# Designing a minibinder for a bacterial peptidyl-prolyl isomerase

A tryptophan on a short helix is the most distinctive residue of this site, offering a broad ring beside strands and glycine-rich loops. The target is a bacterial peptidyl-prolyl cis-trans isomerase, and the binder is a helical protein of 84 residues.

Target: MTHATLHTSEGAIEIELFPEDAPKTVENFTKLAGEGFYDGLAFHRVIPDFMIQGGCPLGTGGGGPGYQFEDELNRHKVVRGALAMANAGPNTNGSQFFIVTAEATPWLDGKHTVFGRVVSGQEVADRISRVDRDGRDRPTTPVTIEKVDIADGQPG

Starting binder: DRLEEAKEILEELEEALEEAERNNPEFPGLLSLLRRFLEIYRQSFDSYLRSLEDEGDPDEEYYFLEMFKYDAESIIEFLEEKLQ

Modelled complex:
């Protein structure tokens, strides 16, 4: 199985990816990760008891990889530990993603492509969601993705 | 019209949530989370208003609000169709 490890300034988050359920989305994520696209990018929007969001090259929520692609809606729900694509409506996926820290977010189910789940480091995501933040939910001390490692096979 | 659309969404979200809270006292955890989203959307809307009055970049603030708009519409749909 395909895994990603997000090495953040607050610790590592290990994620199982779902290439059979979201093949284009996983391919996009792993390609960007392999190119170093996410290296040094911040979690620019964090909301306690909801989610952490990152993957914007501008660090504002306004950026992406220069293209958009279709949703790959599937059986996975947007629940605690889900890795899902951020969007601005149907078929507007780019590079931004979020990791859920709430127990469930049923209003998002069927509206975001879920392409992975946290298998280790959920407590790191929880801690990131609770850092001090400004009025735009941006951490006042940046929390960065220092590196994303992509691997095949079971971690550890 | 961006402003007017966003204001209408905020008002609809407030109404839908108030009705859901009255009709579903048995779901306080979920409704509290959605109330929190309403507050986040309201804060984003207020930031956009301030940017129109020289306190920031209106295009950047509108982009943040637009990202919440889809979530707000999804919540309204959920409240009106699935939680009643």
């Amino acid at each position: 199985m395909t895994h990603a490890t997000l090495h953040t300034s607050e610790g590592a988050i290990e994620i199982e990816l779902f290439p059979e359920d979201a093949p284009k989305t996983v391919e996009n994520f792993t390609k960007l990760a392999g190119e170093g696209f996410y290296d040094g990018l911040a979690f620019h929007r964090v909301i306690p008891d909801f989610m952490i969001q990152g993957g914007c090259p501008l660090g504002t929520g306004g950026g992406g990889p220069g293209y958009q692609f279709e949703d790959e809606l599937n059986r996975h729900k947007v629940v605690r530990g889900a890795l899902a694509m951020a969007n601005a409506g149907p078929n507007t996926n780019g590079s931004q993603f979020f990791i859920v820290t709430a127990e469930a977010t049923p209003w998002l189910d069927g509206k975001h492509t879920v392409f992975g789940r946290v298998v280790s480091g959920q407590e790191v995501a929880d801690r990131i969601s609770r850092v001090d933040r400004d009025g735009r939910d941006r951490p006042t001390t940046p929390v960065t993705i220092e590196k994303v490692d992509i691997a095949d096979g079971q971690p550890g | 019209d961006r402003l007017e659309e966003a204001k209408e969404i905020l008002e609809e979200l407030e109404e839908a949530l108030e009705e859901a809270e009255r009709n579903n006292p048995e779901f306080p955890g979920l409704l509290s989370l959605l109330r929190r989203f309403l507050e986040i959307y309201r804060q984003s809307f207020d930031s956009y208003l301030r940017s129109l009055e020289d306190e920031g970049d209106p295009d950047e603030e509108y982009y943040f609000l637009e990202m919440f708009k889809y979530d707000a519409e999804s919540i309204i749909e959920f409240l009106e169709e699935k939680l009643q």

All structures and binding outcomes here are computed, and none is measured. At the start, binder helices 2 and 3 meet around the target's Trp107, and helix 3 continues along the target's loops. Every mutation is in the binder, and each design is compared with the baseline, the best design so far.

## Leucine 33 to isoleucine

Predicted binding is unchanged. Either isomer lies against the target's Trp107, as suits a hydrocarbon beside an aromatic ring. The binder shifts, and its Glu60 loses a salt bridge to the target's Arg136 without evident cost.

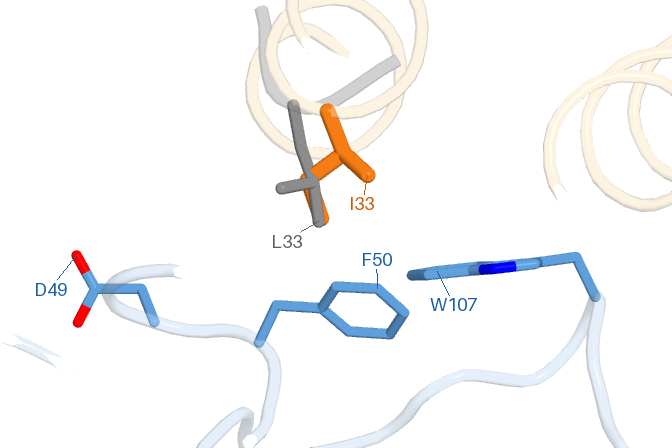
Leucine 33 to isoleucine near target Asp49, Phe50 and Trp107, with the old binder overlaid on the new pose (old side chain gray, new orange, target blue). In every panel, a dashed line is a polar contact in that particular model; the text follows the consensus of the predictions, so the two can differ.

## Leucine 30 to alanine and glutamate 60 to asparagine

Predicted affinity holds steady. Ala30 gives up leucine's contact with the target's Pro106, while neutral Asn60 trades the Arg136 salt bridge for contact with the target's Thr60. Neither original interaction seems essential.

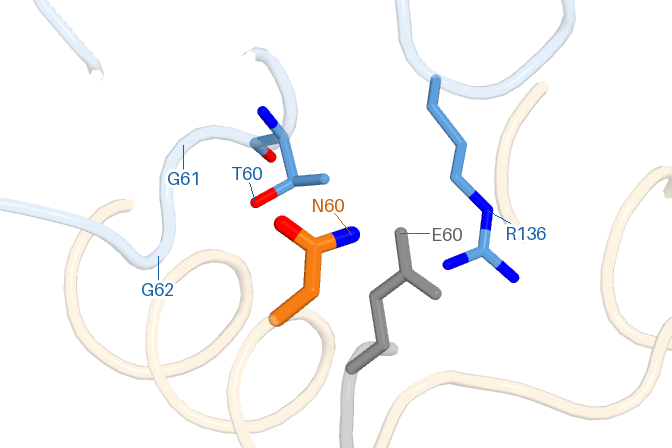
Glutamate 60 to asparagine, with target Thr60, Gly61, Gly62 and Arg136.

## Leucine 34 to proline and phenylalanine 68 to tyrosine

The predicted effect is neutral. Pro34 still touches the target's Trp107, although proline usually strains a helix, and Tyr68 keeps a ring against the target's Arg45. The pose moves, and the binder's Tyr63 gains a hydrogen bond to the target's Gly62 backbone.

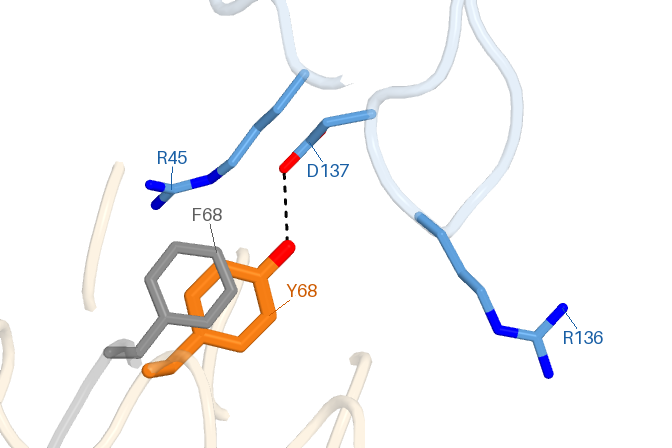
Phenylalanine 68 to tyrosine, with target Arg45, Arg136 and Asp137.

## Methionine 67 to threonine and tyrosine 70 to isoleucine

Predicted binding stays level. Methionine only grazes the target's Gln53 and Gly61, and threonine has no stable partner. Tyrosine spans the target's Asn87, Gly89, Pro90 and Lys111, whereas isoleucine reaches only Ala88. The binder repositions, and new helix 2 contacts with the target's Ile47, Phe50 and Asp137 may compensate.

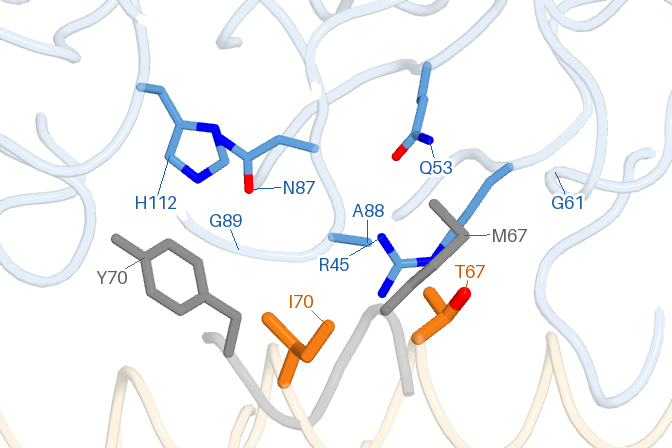
Methionine 67 to threonine and tyrosine 70 to isoleucine, with target residues including Gln53, Gly61 and Ala88.

## Phenylalanine 68 to serine and isoleucine 75 to phenylalanine

Again, predicted affinity is about the same. Small Ser68 leaves the target's Arg45, while Phe75 takes over isoleucine's contact with Trp107. The binder's Met67 settles against target residues Ala86 to Ala88, perhaps offsetting the loss.

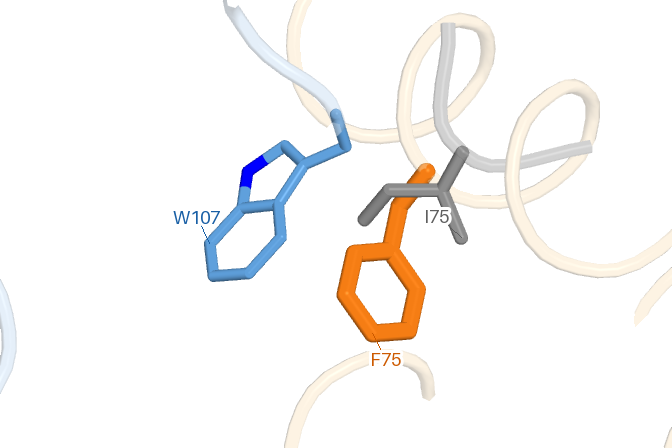
Isoleucine 75 to phenylalanine, with target Trp107.

## Isoleucine 40 to tyrosine and glutamate 61 to asparagine

This pair leaves predicted binding unchanged. Tyr40 retains contact with the target's Ile47 and extends to Asp137. Asn61 cannot form glutamate's salt bridge and merely brushes the target's Arg136, so a gain and a loss may cancel.

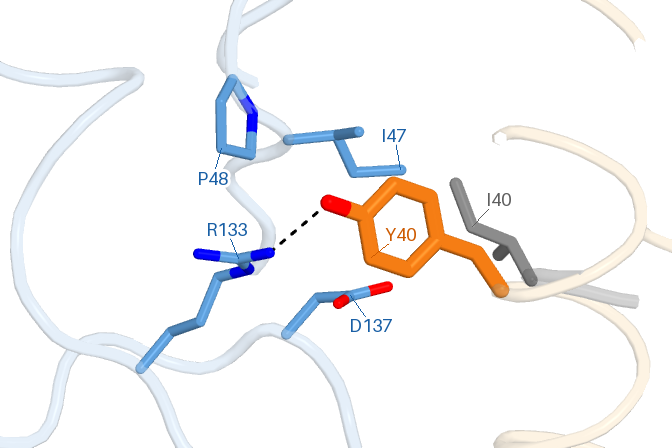
Isoleucine 40 to tyrosine, with target Ile47, Pro48, Arg133 and Asp137.

## Leucine 30 to phenylalanine and glutamate 77 to arginine

Predicted affinity neither rises nor falls appreciably. Phe30 loses touch with the target's Pro106, and reversing the charge at position 77 removes a salt bridge to the target's Lys111. Both contacts appear dispensable here.

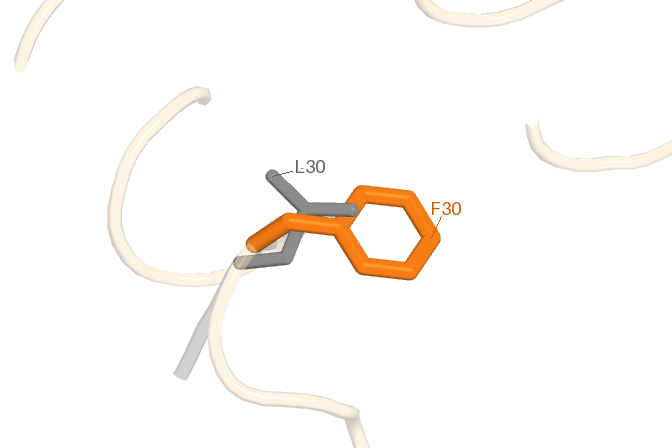
Leucine 30 to phenylalanine, with the old binder overlaid on the new pose and no target residue close enough to draw.

## Isoleucine 40 to phenylalanine and serine 74 to arginine

Predicted binding is reduced, and the binder cannot be placed reliably. In the baseline, Ile40 meets the target's Ile47 and Ser74 its Lys111. Since tyrosine was tolerated at position 40, the likelier problem is a bulky positive charge beside that lysine, though neither mutation is tested alone.

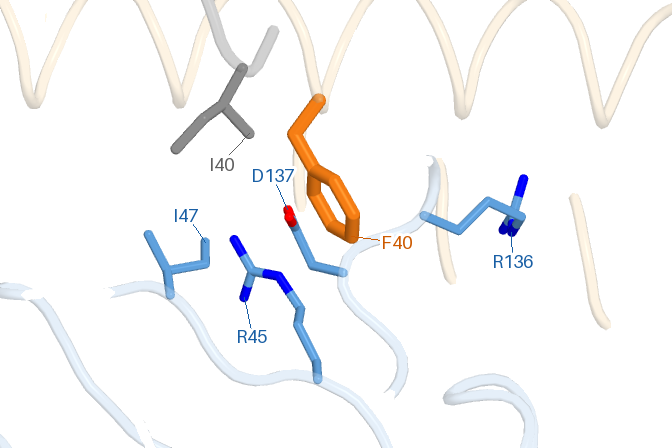
Isoleucine 40 to phenylalanine, with target Arg45, Ile47, Arg136 and Asp137.

## Arginine 36 to lysine and tyrosine 70 to phenylalanine

There is no clear change in predicted affinity. Lys36 preserves the salt bridge to the target's Asp49, but loses arginine's hydrogen bond to the Pro48 backbone and its unfavorable closeness to Arg133. Phe70 covers the target's Asn87 to Gly89 but no longer Pro90 or Lys111, suggesting that the hydroxyl is optional.

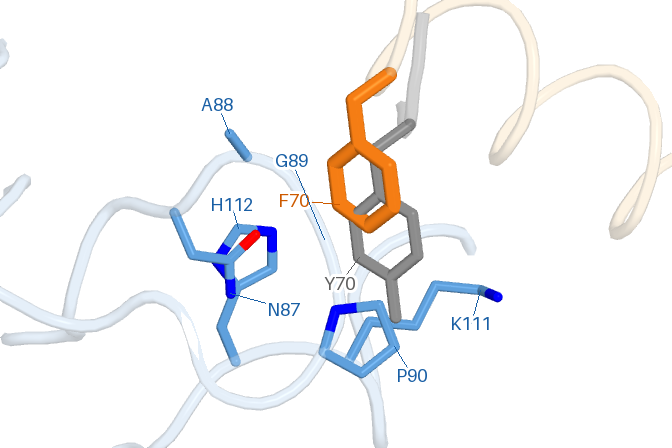
Tyrosine 70 to phenylalanine, with target Asn87 to Pro90, Lys111 and His112.

## Serine 74 to valine

The predicted effect is negligible. Valine keeps serine's contact with the target's Lys111 and adds Trp107, so a small nonpolar group fits without evident benefit. The starting binder remains the baseline.

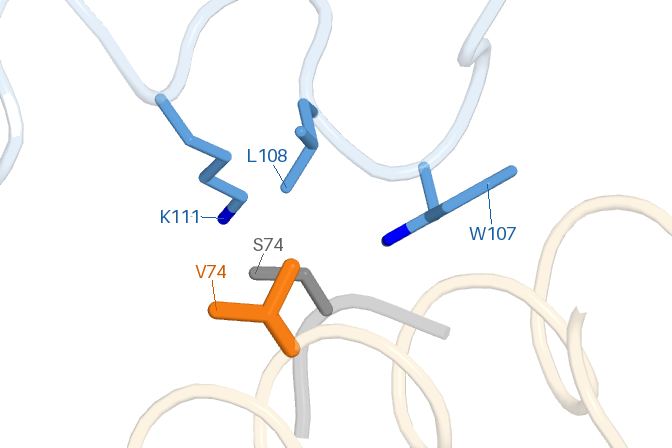
Serine 74 to valine, with target Trp107, Leu108 and Lys111.

## Serine 51 to alanine

Predicted affinity rises sharply, and this design becomes the baseline. Neither residue contacts the target steadily, so the effect appears indirect. Alanine favors helices more than serine does and may stabilize helix 2.

The pose shifts, bringing the binder's Leu33 against the target's Ile47 and Phe50, and the binder's Arg36 into a salt bridge with Asp137. Some contacts disappear, including the bridge from binder Glu60 to target Arg136. Similar changes occur in earlier neutral designs, so contacts alone do not explain the gain.

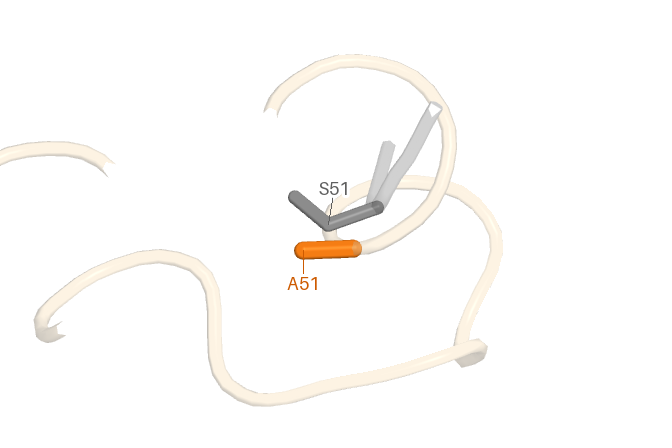
Serine 51 to alanine, with the old binder overlaid on the new pose and no target residue close enough to draw.

## Methionine 67 to glutamine and aspartate 71 to glutamine

Predicted binding is improved, and both mutations join Ala51 in the baseline. In the shifted pose, methionine rests against the target's Asn87 and Ala88. Gln67 keeps the Ala88 contact and hydrogen bonds to the target's Gln53 and Gly61 backbone. Gln71 replaces aspartate's salt bridge to the target's Arg45 with a hydrogen bond.

Amides can both donate and accept hydrogen bonds, and neutral groups cost less to shield from water than charges. This may suit the polar center of the site, but the pair shares the credit.

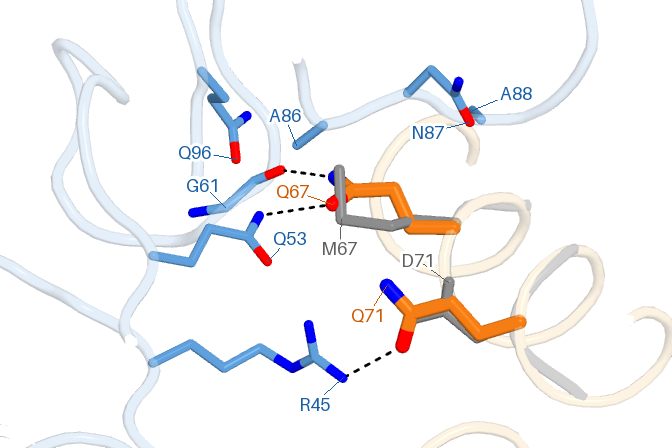
Methionine 67 and aspartate 71 to glutamine, with target residues including Arg45, Gln53, Gly61 and Ala88.

## Leucine 33 to valine and tyrosine 63 to glutamine

Predicted affinity is much lower, so the baseline stands. Shorter Val33 retains the target's Phe50 and Trp107 but loses Ile47. Tyr63 lies against the target's Gly62 and Ala88 and hydrogen bonds to the Thr92 backbone, whereas glutamine makes no lasting contact. Glycine leaves backbone exposed, which plausibly suits a flat ring, although either mutation could cause the drop.

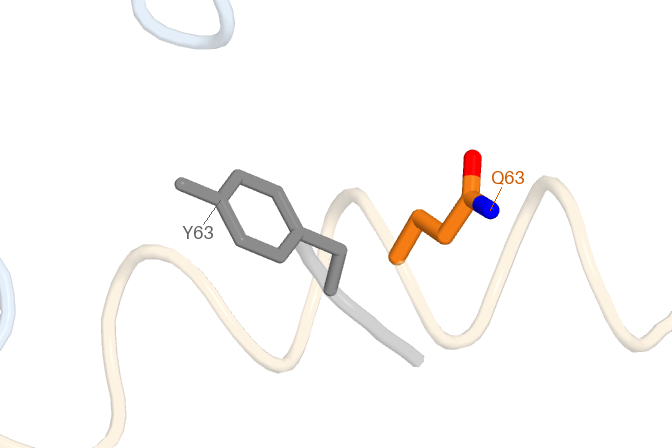
Tyrosine 63 to glutamine, with the old binder overlaid on the new pose and no target residue close enough to draw.

## Phenylalanine 64 to tyrosine and tyrosine 70 to arginine

The predicted effect is strongly negative, with no dependable model of the complex, and the pair is dropped. In the baseline, Phe64 covers the target's Thr60 and Gly61, while Tyr70 covers Asn87 to Pro90 and Lys111. Isoleucine and phenylalanine were tolerated at position 70 in earlier designs, so arginine's charge near the lysine is a plausible cause. The added hydroxyl at position 64 could also interfere.

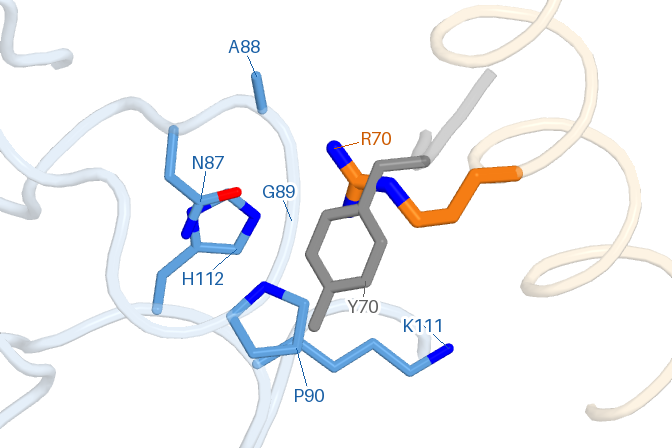
Tyrosine 70 to arginine, with target Asn87 to Pro90, Lys111 and His112.

## Glutamine 67 to tyrosine and glutamine 71 to glutamate

Predicted affinity falls steeply, and the baseline keeps its glutamines. Tyr67 hydrogen bonds to the target's Arg45 and Gln53 and touches Asn87 and Ala88, but loses the Gly61 backbone bond. Glu71 turns the hydrogen bond with Arg45 into a salt bridge. Elsewhere, the binder's Glu60 leaves the target's Leu58 and Gly62.

These contacts do not readily explain so large a fall. Crowding by the ring or partial burial of the charge may contribute.

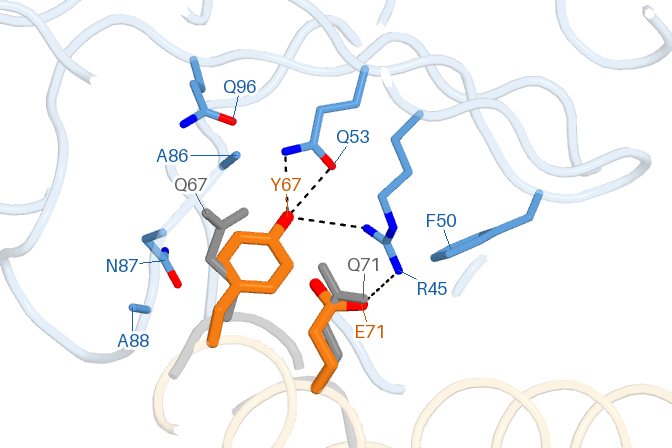
Glutamine 67 to tyrosine and glutamine 71 to glutamate, with target residues including Arg45, Gln53, Asn87 and Ala88.

## Glutamate 60 to serine and phenylalanine 78 to tyrosine

Predicted affinity is higher, and both mutations enter the baseline. Glutamate, no longer paired with the target's Arg136, leans on Leu58 and Gly62. Serine gives up Leu58 but hydrogen bonds to the Gly62 backbone, a natural role for a short hydroxyl group. Tyr78 contacts the target's Pro106 and Trp107 just as phenylalanine does. The new bond may explain the gain, but the mutations are not separated.

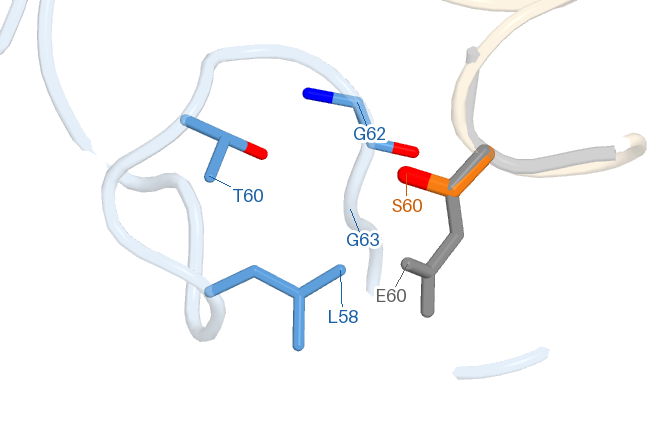
Glutamate 60 to serine, with target Leu58, Thr60, Gly62 and Gly63.

## The best design

The best design carries Ala51, Ser60, Gln67, Gln71 and Tyr78. Its predicted binding is greatly improved over the start, and its interface is modelled with confidence.

Final binder: DRLEEAKEILEELEEALEEAERNNPEFPGLLSLLRRFLEIYRQSFDSYLRALEDEGDPDSEYYFLEQFKYQAESIIEYLEEKLQ

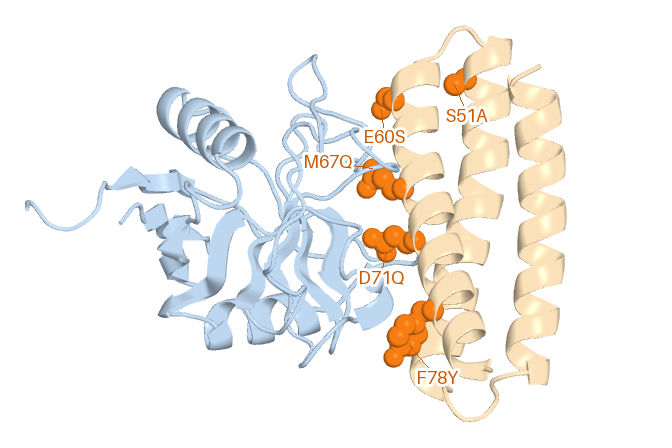
The final complex, with the target pale blue, the binder pale orange and side chains that differ from the start as orange spheres.

## What this target wants

The predictions favor nonpolar or aromatic side chains at binder positions 33, 37, 75 and 78, around the target's Phe50, Pro106 and Trp107. Along the target's loops, they favor keeping the binder's Tyr63, Phe64 and Tyr70, with small, polar Ser60 beside the exposed backbone. In the center, they favor neutral amides at binder positions 67 and 71 to meet the target's Gln53, Gly61 and Arg45. Alanine at binder position 51, outside the interface, is the only predicted gain traced to a single mutation.

The warnings all come from paired mutations. The predictions disfavor arginine at binder position 70 or 74, near the target's Lys111, as well as shortening Leu33 while removing the Tyr63 ring, or replacing the central glutamines with tyrosine and glutamate. They give little reason to add salt bridges at the expense of close shape fit and backbone hydrogen bonds.